Substitutions in a nanobody against a plasmid stabilization system protein

A phenylalanine marks one end of the site examined here, a largely helical surface that mixes aliphatic and charged side chains. The target is a plasmid stabilization system protein from the Bacteroidota/Chlorobiota group. All structures and outcomes are computed predictions, and none has been tested experimentally.

Target sequence: MRKIILSKRASKRLEKLLEYLEFEWSFKVKNDFIKQLDKSLKRIQKYPESCEQTRFVKGLHMLVVTKQTSLFYQFDSETITIVTLFDNRMNPDTLKKETA

Starting nanobody: EVQLLESGGGEVQPGGSLRLSCAASGFTVRDSIMSWYRQAPGKQREWVSTIFTADAIKYAESVKGRFTISRDNAKNTLYLQMSSLRAEDTAVYYCAKGNDSGGDSGDGGGSDDYWGQGTLVTVKP

In silico complex, binder last:
């Protein structure tokens, strides 16, 4: 079974997302996301080739965790590497990017 | 019946190390999302670390590089190895089991997690 490793970028983004969810919403909202993330990690561990491959980066796959959050990962025979994650609640470019 | 029993707390000098244990019964640690939290006097409970069922691990920025979460599936026990301890690490540390949402019909927010009684870690200034 492949081991899952978070890149430095993915780890930092996840940390900020968890802090945001707890601070701006609640402990329960953060925990619900953690449960969904765990389900997603189990899925890619079992079926790493089943998720959509991105068009422009060979070998980079995407999995939707929630309506707001997607994971991007790569894998080989022994390891799955979470390259990054995006969440539209945290991305300044996604939220109302208005230079007022 | 789900039970979590923390141990290993105590007094240490700054820079010291401790290993906390959380003995679990009534469920399998390997099949559960497991976390450590801490609560310093007069403060709200703070998340410390989580280990996912797929063995992915995440730490709070304040403990990254100093604390290591792990589990021993044969002993059904969760661990927190703490090193380079600082005065601000003084707190009661809690082990928590993430709740399985499948089949849960009484989903009033408060049933999501199981918690232990806590173990006190004191880092003397």
């Amino acid at each position: 079974m492949r081991k899952i490793i978070l890149s430095k970028r993915a780890s930092k983004r996840l940390e900020k997302l968890l802090e945001y969810l707890e601070f701006e919403w609640s402990f329960k909202v953060k925990n619900d996301f953690i449960k969904q993330l765990d389900k997603s990690l189990k899925r890619i561990q079992k079926y790493p080739e089943s998720c959509e491959q991105t068009r422009f980066v060979k070998g980079l796959h995407m999995l939707v965790v929630t309506k707001q959050t997607s994971l991007f990962y790569q894998f080989d025979s022994e390891t799955i590497t979470i390259v990054t994650l995006f969440d539209n609640r945290m991305n300044p470019d996604t939220l109302k990017k208005e230079t007022a | 019946e789900v039970q979590l029993l923390e141990s290993g707390g105590g007094e240490v000098q700054p820079g010291g190390s401790l290993r906390l244990s959380c003995a679990a019964s009534g469920f399998t640690v390997r099949d559960s999302i497991m976390s450590w939290y801490r609560q310093a006097p007069g403060k709200q409970r703070e998340w410390v670390s989580t280990i996912f069922t797929a063995d992915a691990i995440k730490y709070a920025e304040s403990v990254k590089g100093r604390f290591t979460i792990s589990r021993d599936n044969a002993k059904n026990t969760l661990y927190l190895q703490m090193s380079s301890l600082r005065a601000e690490d003084t707190a009661v540390y809690y082990c928590a089991k993430g709740n399985d949402s499948g089949g849960d019909s009484g989903d009033g927010g408060g049933s999501d997690d199981y918690w232990g009684q806590g173990t006190l870690v004191t880092v003397k200034p």

Numbering runs sequentially along each chain, without an antibody scheme. The starting nanobody, which has no reliable placement on the target, is the first working design.

(1) T53Y+A56V, in CDR2, comes out behind in the prediction. Neither the mutant nor its parent docks convincingly, so contacts cannot explain the difference.

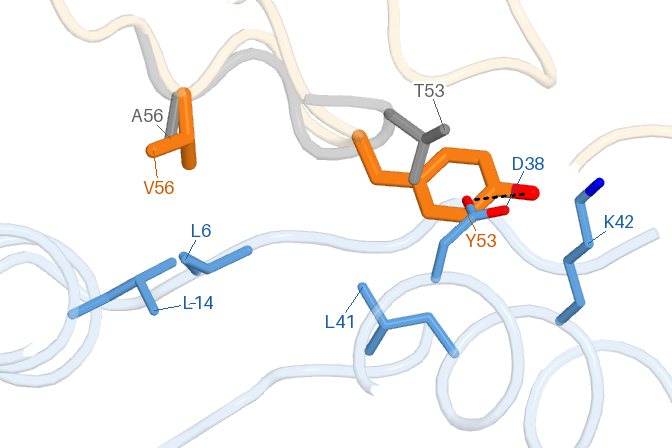
T53Y+A56V near target Leu6, Leu14, Asp38, Leu41 and Lys42, with the old binder laid onto the new pose (old side chains gray, new orange, target blue). Each close-up shows one of several predicted models, with close polar atoms joined by dashes; some don't hold up in repeat predictions, and the text doesn't count them.

(2) I57L+G98I+D112L is predicted to improve binding and becomes the working design. A defined pose appears: in CDR3, Ile98 lies against target Asn31 and Ile34, and Leu112 against target Phe27, while Leu57 in CDR2 only grazes target Leu6. Added nonpolar surface plausibly anchors CDR3, although no substitution is tested separately.

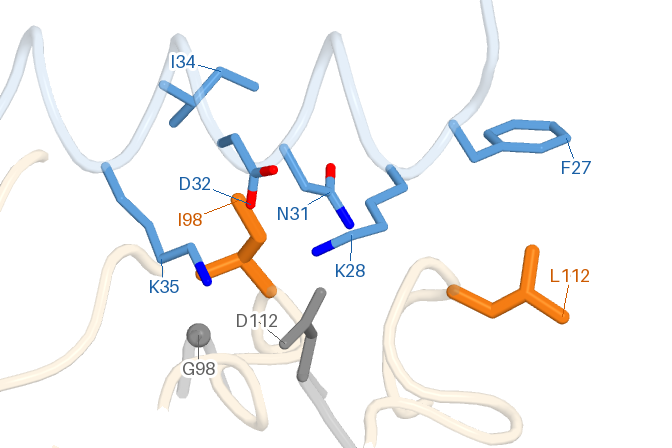
G98I+D112L beside target Phe27, Asn31, Ile34 and Lys35.

(3) D55G gives a better predicted binder and is kept. Asp55 in CDR2 brushes target Ile4, whereas glycine makes no lasting contact. The gain may come from removing a charge beside a nonpolar residue, or from letting the loop turn more easily.

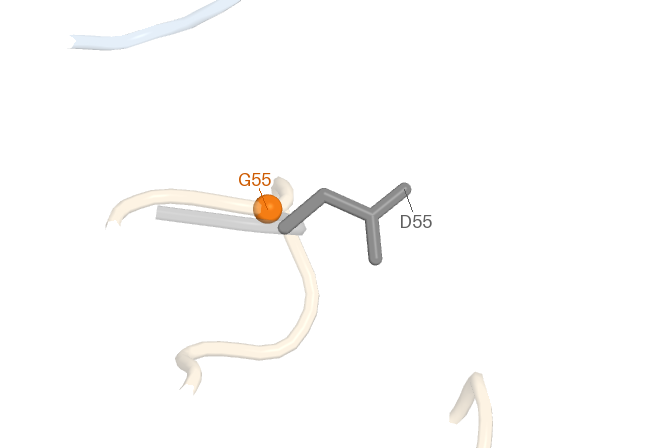
D55G, with no target residue near enough to draw.

(4) F52I+A56M falls far behind in the prediction. In CDR2, Phe52 rests on target Leu37, Asp38 and Leu41, but isoleucine reaches only Asp38. Binder residue 56 trades target Ile4 for Leu6 and Leu14. Uncovering the leucines beneath the ring may outweigh the contacts gained.

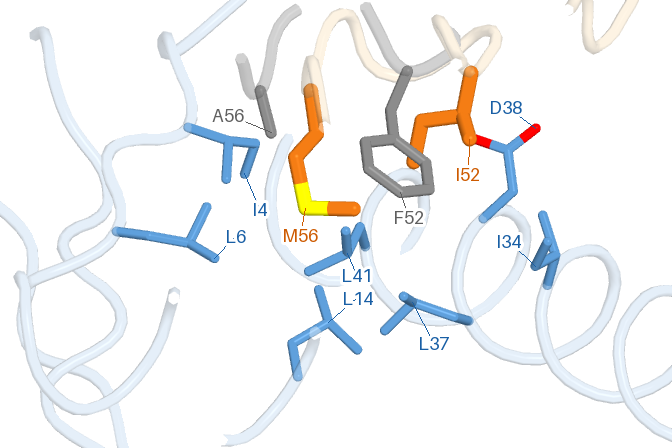
F52I+A56M among target Ile4, Leu6, Leu14, Leu37, Asp38 and Leu41.

(5) F52I+A54L is predicted to impair binding severely. Ile52 again misses target Leu37 and Leu41. Leu54 still meets target Leu41 and Lys42 but lacks alanine's backbone hydrogen bond to target Gln45. The pose shifts and binder Ala56 leaves target Ile4, suggesting that CDR2 no longer seats as well.

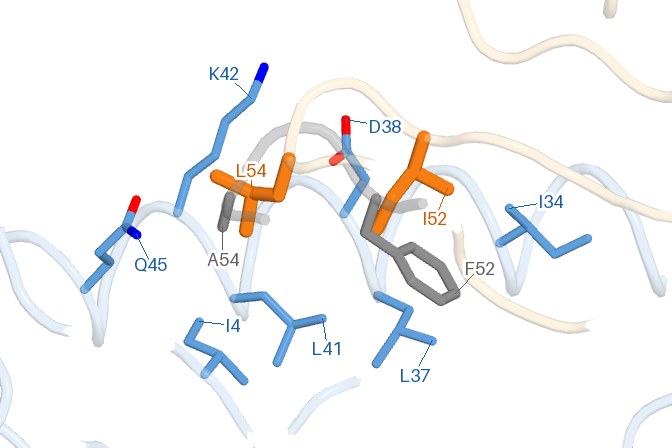
F52I+A54L with target Leu37, Asp38, Leu41, Lys42 and Gln45.

(6) I33Y+L57F+S111T is a much poorer predicted binder, with no dependable pose. Ile33 in CDR1 sits against target Ile34 and Asp38 in the working design, while the other replaced residues make only glancing contact. An aromatic ring may be too large at position 33, though the cause is not isolated.

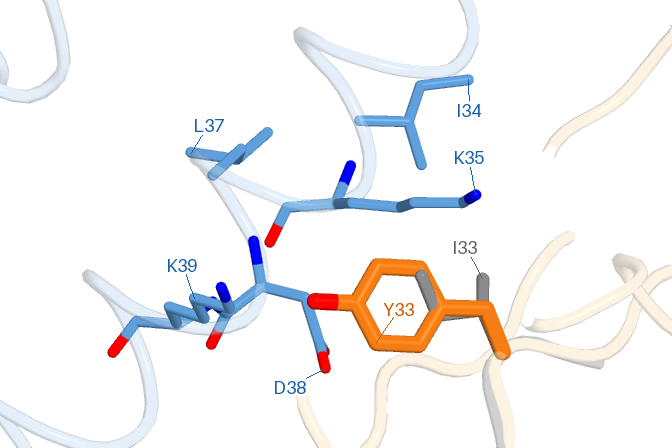
I33Y laid onto the earlier pose, near target Ile34, Lys35 and Asp38.

(7) With F52H+G110M, predicted binding drops sharply and the placement becomes uncertain. Gly110 in CDR3 has no stable contact to lose. Histidine is smaller and more polar than phenylalanine, and probably covers target Leu37 and Leu41 less well.

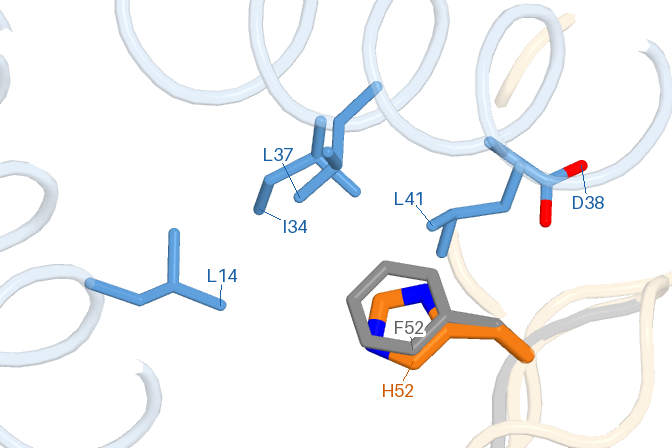
F52H laid onto the earlier pose, near target Leu37, Asp38 and Leu41.

(8) F52Y+L57M+N99Y comes out far behind in the prediction and cannot be placed reliably. It adds a hydroxyl to the ring at binder position 52, alters a marginal contact with target Leu6, and replaces Asn99 in CDR3, which makes a backbone hydrogen bond to target Lys35. Any of these could contribute.

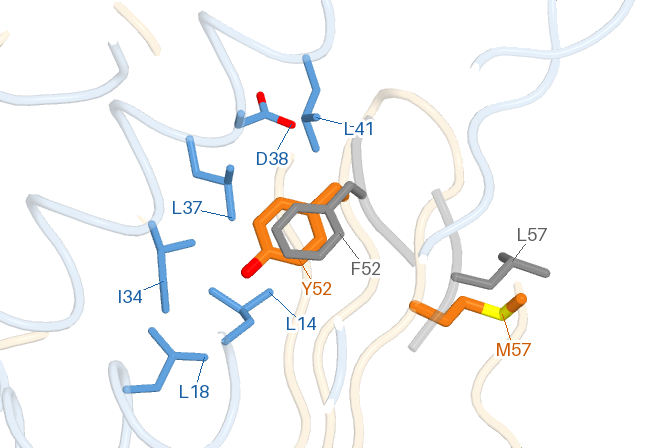
F52Y+L57M beside target Leu14, Leu18, Leu37, Asp38 and Leu41.

(9) F52I+G110N+S111M greatly impairs predicted binding, leaving no clear pose. The replaced CDR3 residues offer only a light touch on target Phe27, from Ser111, so losing the binder's Phe52 ring is the likelier cause.

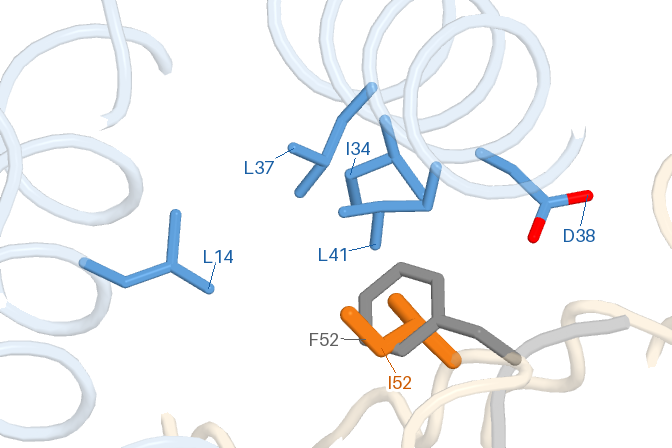
F52I facing target Ile34, Leu37, Asp38 and Leu41.

(10) I33L+F52Y+G102N yields a poorer predicted binder. Leu33 and Tyr52 keep their predecessors' partners, but Asn102 in CDR3 loses a backbone hydrogen bond to target Lys28. Binder Thr53 moves its packing from target Asp38 to Lys42, and framework Glu61 nears the like-charged target Glu15. Several small costs may add up.

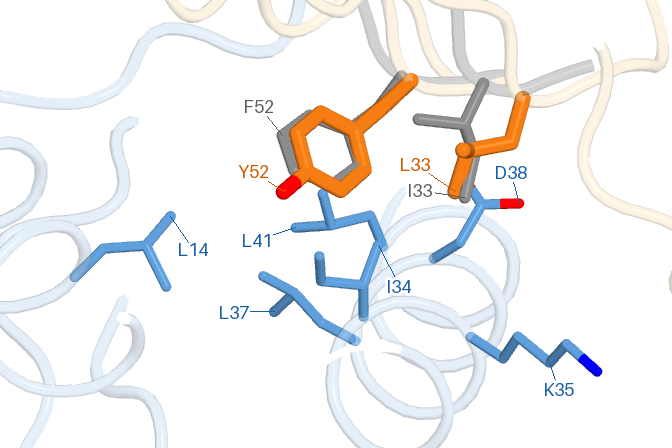
I33L+F52Y against target Ile34, Leu37, Asp38 and Leu41.

(11) T53K alone puts the mutant far behind in the prediction, without a settled pose. Thr53 in CDR2 nestles against target Asp38 and hydrogen-bonds to it through both backbone and side chain. Lysine offers a complementary charge, but is probably too long to reproduce this fit and may be repelled by target Lys42.

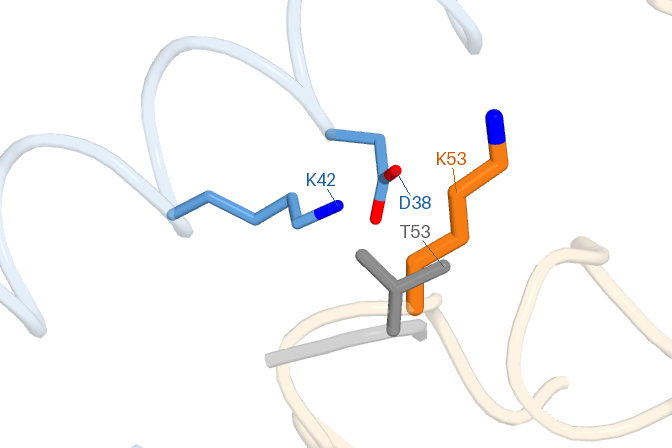
T53K beside target Asp38 and Lys42.

(12) A54N is predicted to impair binding greatly, and the pose is no longer defined. Ala54 in CDR2 tucks against target Leu41 and Lys42, with a backbone hydrogen bond to target Gln45. Since leucine here also accompanies a large loss, limited room is a reasonable inference.

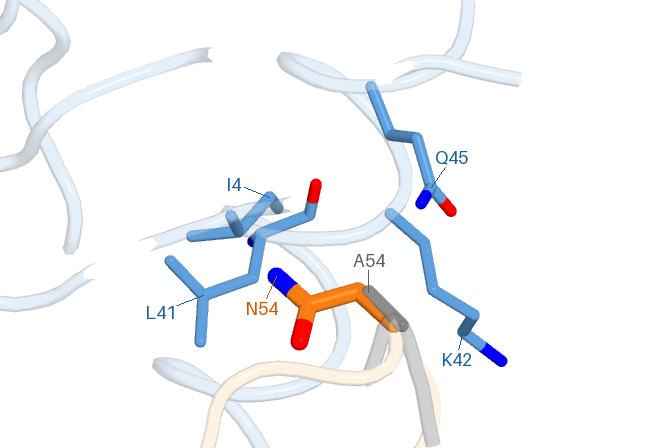
A54N laid onto the earlier pose, near target Ile4, Leu41, Lys42 and Gln45.

(13) K58L+G106S comes out ahead in the prediction and is carried forward. Lys58 in CDR2 forms hydrogen bonds to target Ser11 and a salt bridge to target Glu15; leucine gives these up and lies against target Ser11 and Leu14. Framework Tyr37 gains a hydrogen bond to target Lys30, and framework Glu61 a backbone one to target Glu15, despite their like charges. Ser106 in CDR3 has no steady partner, so the change at 58 seems the likelier contributor.

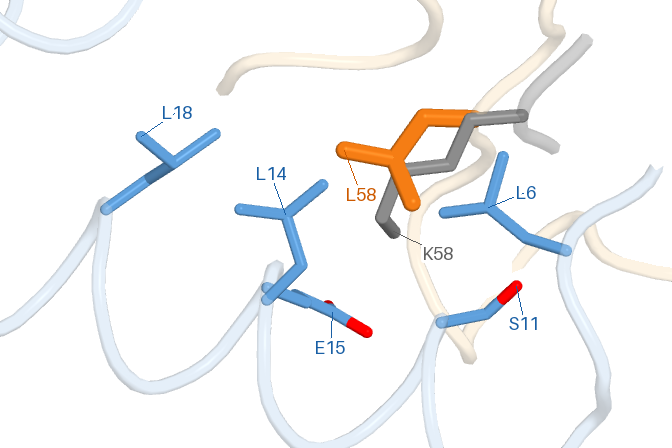
K58L among target Leu6, Ser11, Leu14, Glu15 and Leu18.

(14) F52N+G109W+S111D makes a far poorer predicted binder that lacks a credible pose. A small amide replaces the ring spanning target Ile34, Leu37, Asp38 and Leu41, probably leaving that patch uncovered. In CDR3, Ser111, now against target Lys28, also changes, as does the unengaged Gly109.

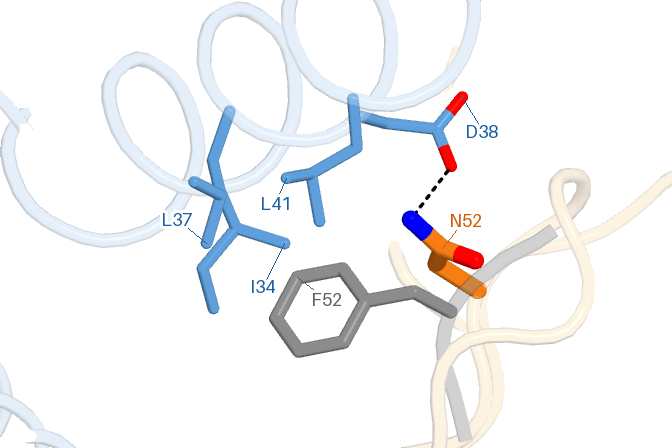
F52N facing target Ile34, Leu37, Asp38 and Leu41.

(15) A56M+L58Q+G110N comes out about level in the prediction and is not adopted. Met56 extends beyond target Ile4 to Leu6 and Leu41, Gln58 hydrogen-bonds to target Ser11 while still meeting Leu14, and Asn110 adds a backbone hydrogen bond to target Asn31. However, binder Phe52 loses target Leu41 and binder Ser111 loses target Lys28, so gains and losses may cancel.

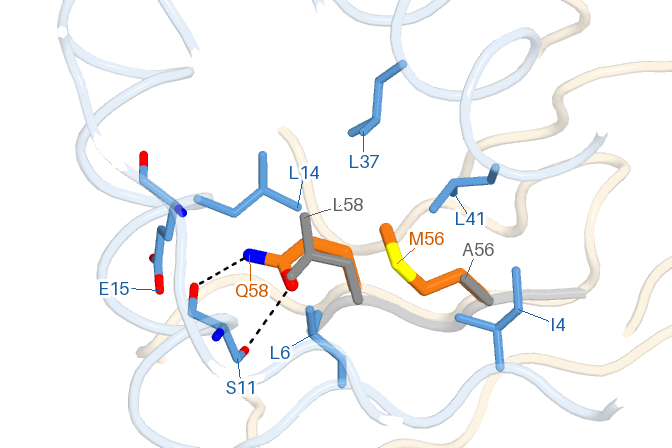
A56M+L58Q with target Ile4, Leu6, Ser11, Leu14 and Leu41.

(16) I33E+F52Y+G102K is predicted to weaken binding drastically, and no trustworthy pose remains. Binder Ile33 contacts target Ile34, Lys35 and Asp38, so glutamate would put a negative charge beside that aspartate. Repulsion is plausible, but Tyr52 and Lys102 may share responsibility.

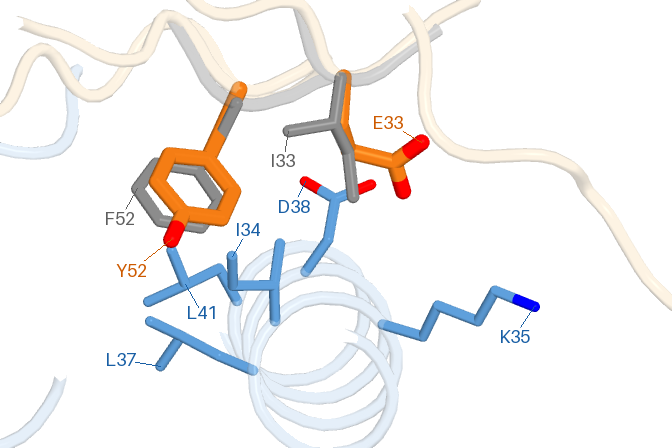
I33E+F52Y near target Ile34, Lys35, Leu37, Asp38 and Leu41.

(17) S101R leaves predicted binding essentially unchanged and is not kept. Ser101 in CDR3 has no persistent contact and arginine merely skims target Lys35, consistent with a peripheral position.

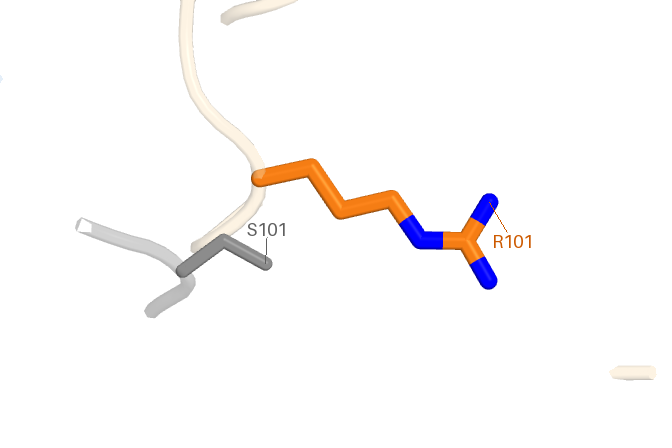
S101R, with no target residue close enough to show.

(18) G103P+G109L+D113N, all in CDR3, improves predicted binding and becomes the working design. Like the aspartate it replaces, Asn113 rests on target Phe27 and hydrogen-bonds to target Asn31. Binder positions 103 and 109 engage the target neither before nor after. The contacts do not explain the gain, though a stiffer loop is one possibility.

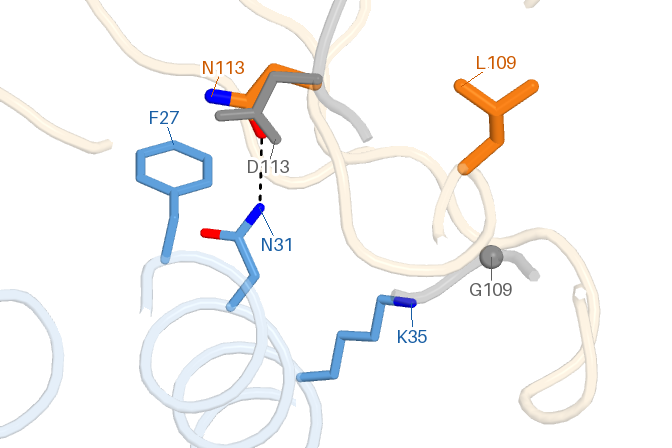
G109L+D113N with target Phe27, Asn31 and Lys35.

(19) F52Y+L57V+N113R lands behind in the prediction. Arg113 loses asparagine's contacts with target Phe27 and Asn31, Tyr52 misses target Ile34, and Val57 still only grazes target Leu6. Framework Tyr37 also parts from target Phe27 and Lys30, suggesting that this end of the interface loosens.

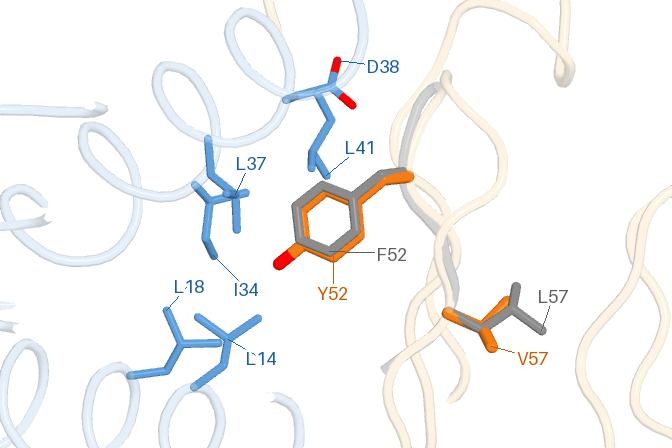
F52Y+L57V beside target Leu14, Ile34, Leu37, Asp38 and Leu41.

The best design overall is mutant 18, which carries D55G+I57L+K58L+G98I+G103P+G106S+G109L+D112L+D113N. It is a far better predicted binder than the start, with a confidently modelled interface.

Final sequence: EVQLLESGGGEVQPGGSLRLSCAASGFTVRDSIMSWYRQAPGKQREWVSTIFTAGALLYAESVKGRFTISRDNAKNTLYLQMSSLRAEDTAVYYCAKINDSGPDSSDGLGSLNYWGQGTLVTVKP

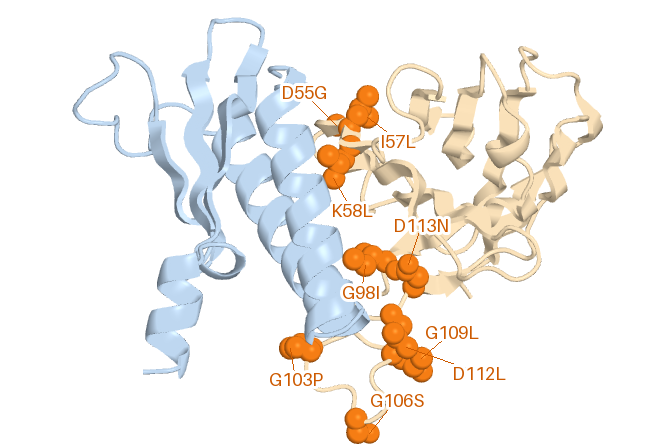
The final complex, with the target pale blue, the binder pale orange and side chains that differ from the start as orange spheres.

The predictions favor a binder whose CDR2 fits closely around target Leu37, Asp38 and Leu41: Phe52 to cover the leucines, Thr53 to hydrogen-bond to the aspartate, and a small Ala54 near target Gln45. Single substitutions support Thr53, Ala54 and Gly55. Every mutant replacing Phe52 falls behind, although each carries other changes too.

Around this core, the predictions favor aliphatic side chains at binder positions 33 and 98, against target Ile34, and an uncharged residue at 58 that reaches target Leu14. Target Phe27 is met by binder Tyr37, Trp115 and Asn113, while CDR3 hydrogen-bonds to target Asn31, Asp32 and Lys35. Lysine at binder position 53 and larger residues at 54 are disfavored. So, on the evidence of combined substitutions only, are aromatic or acidic residues at 33 and arginine at 113.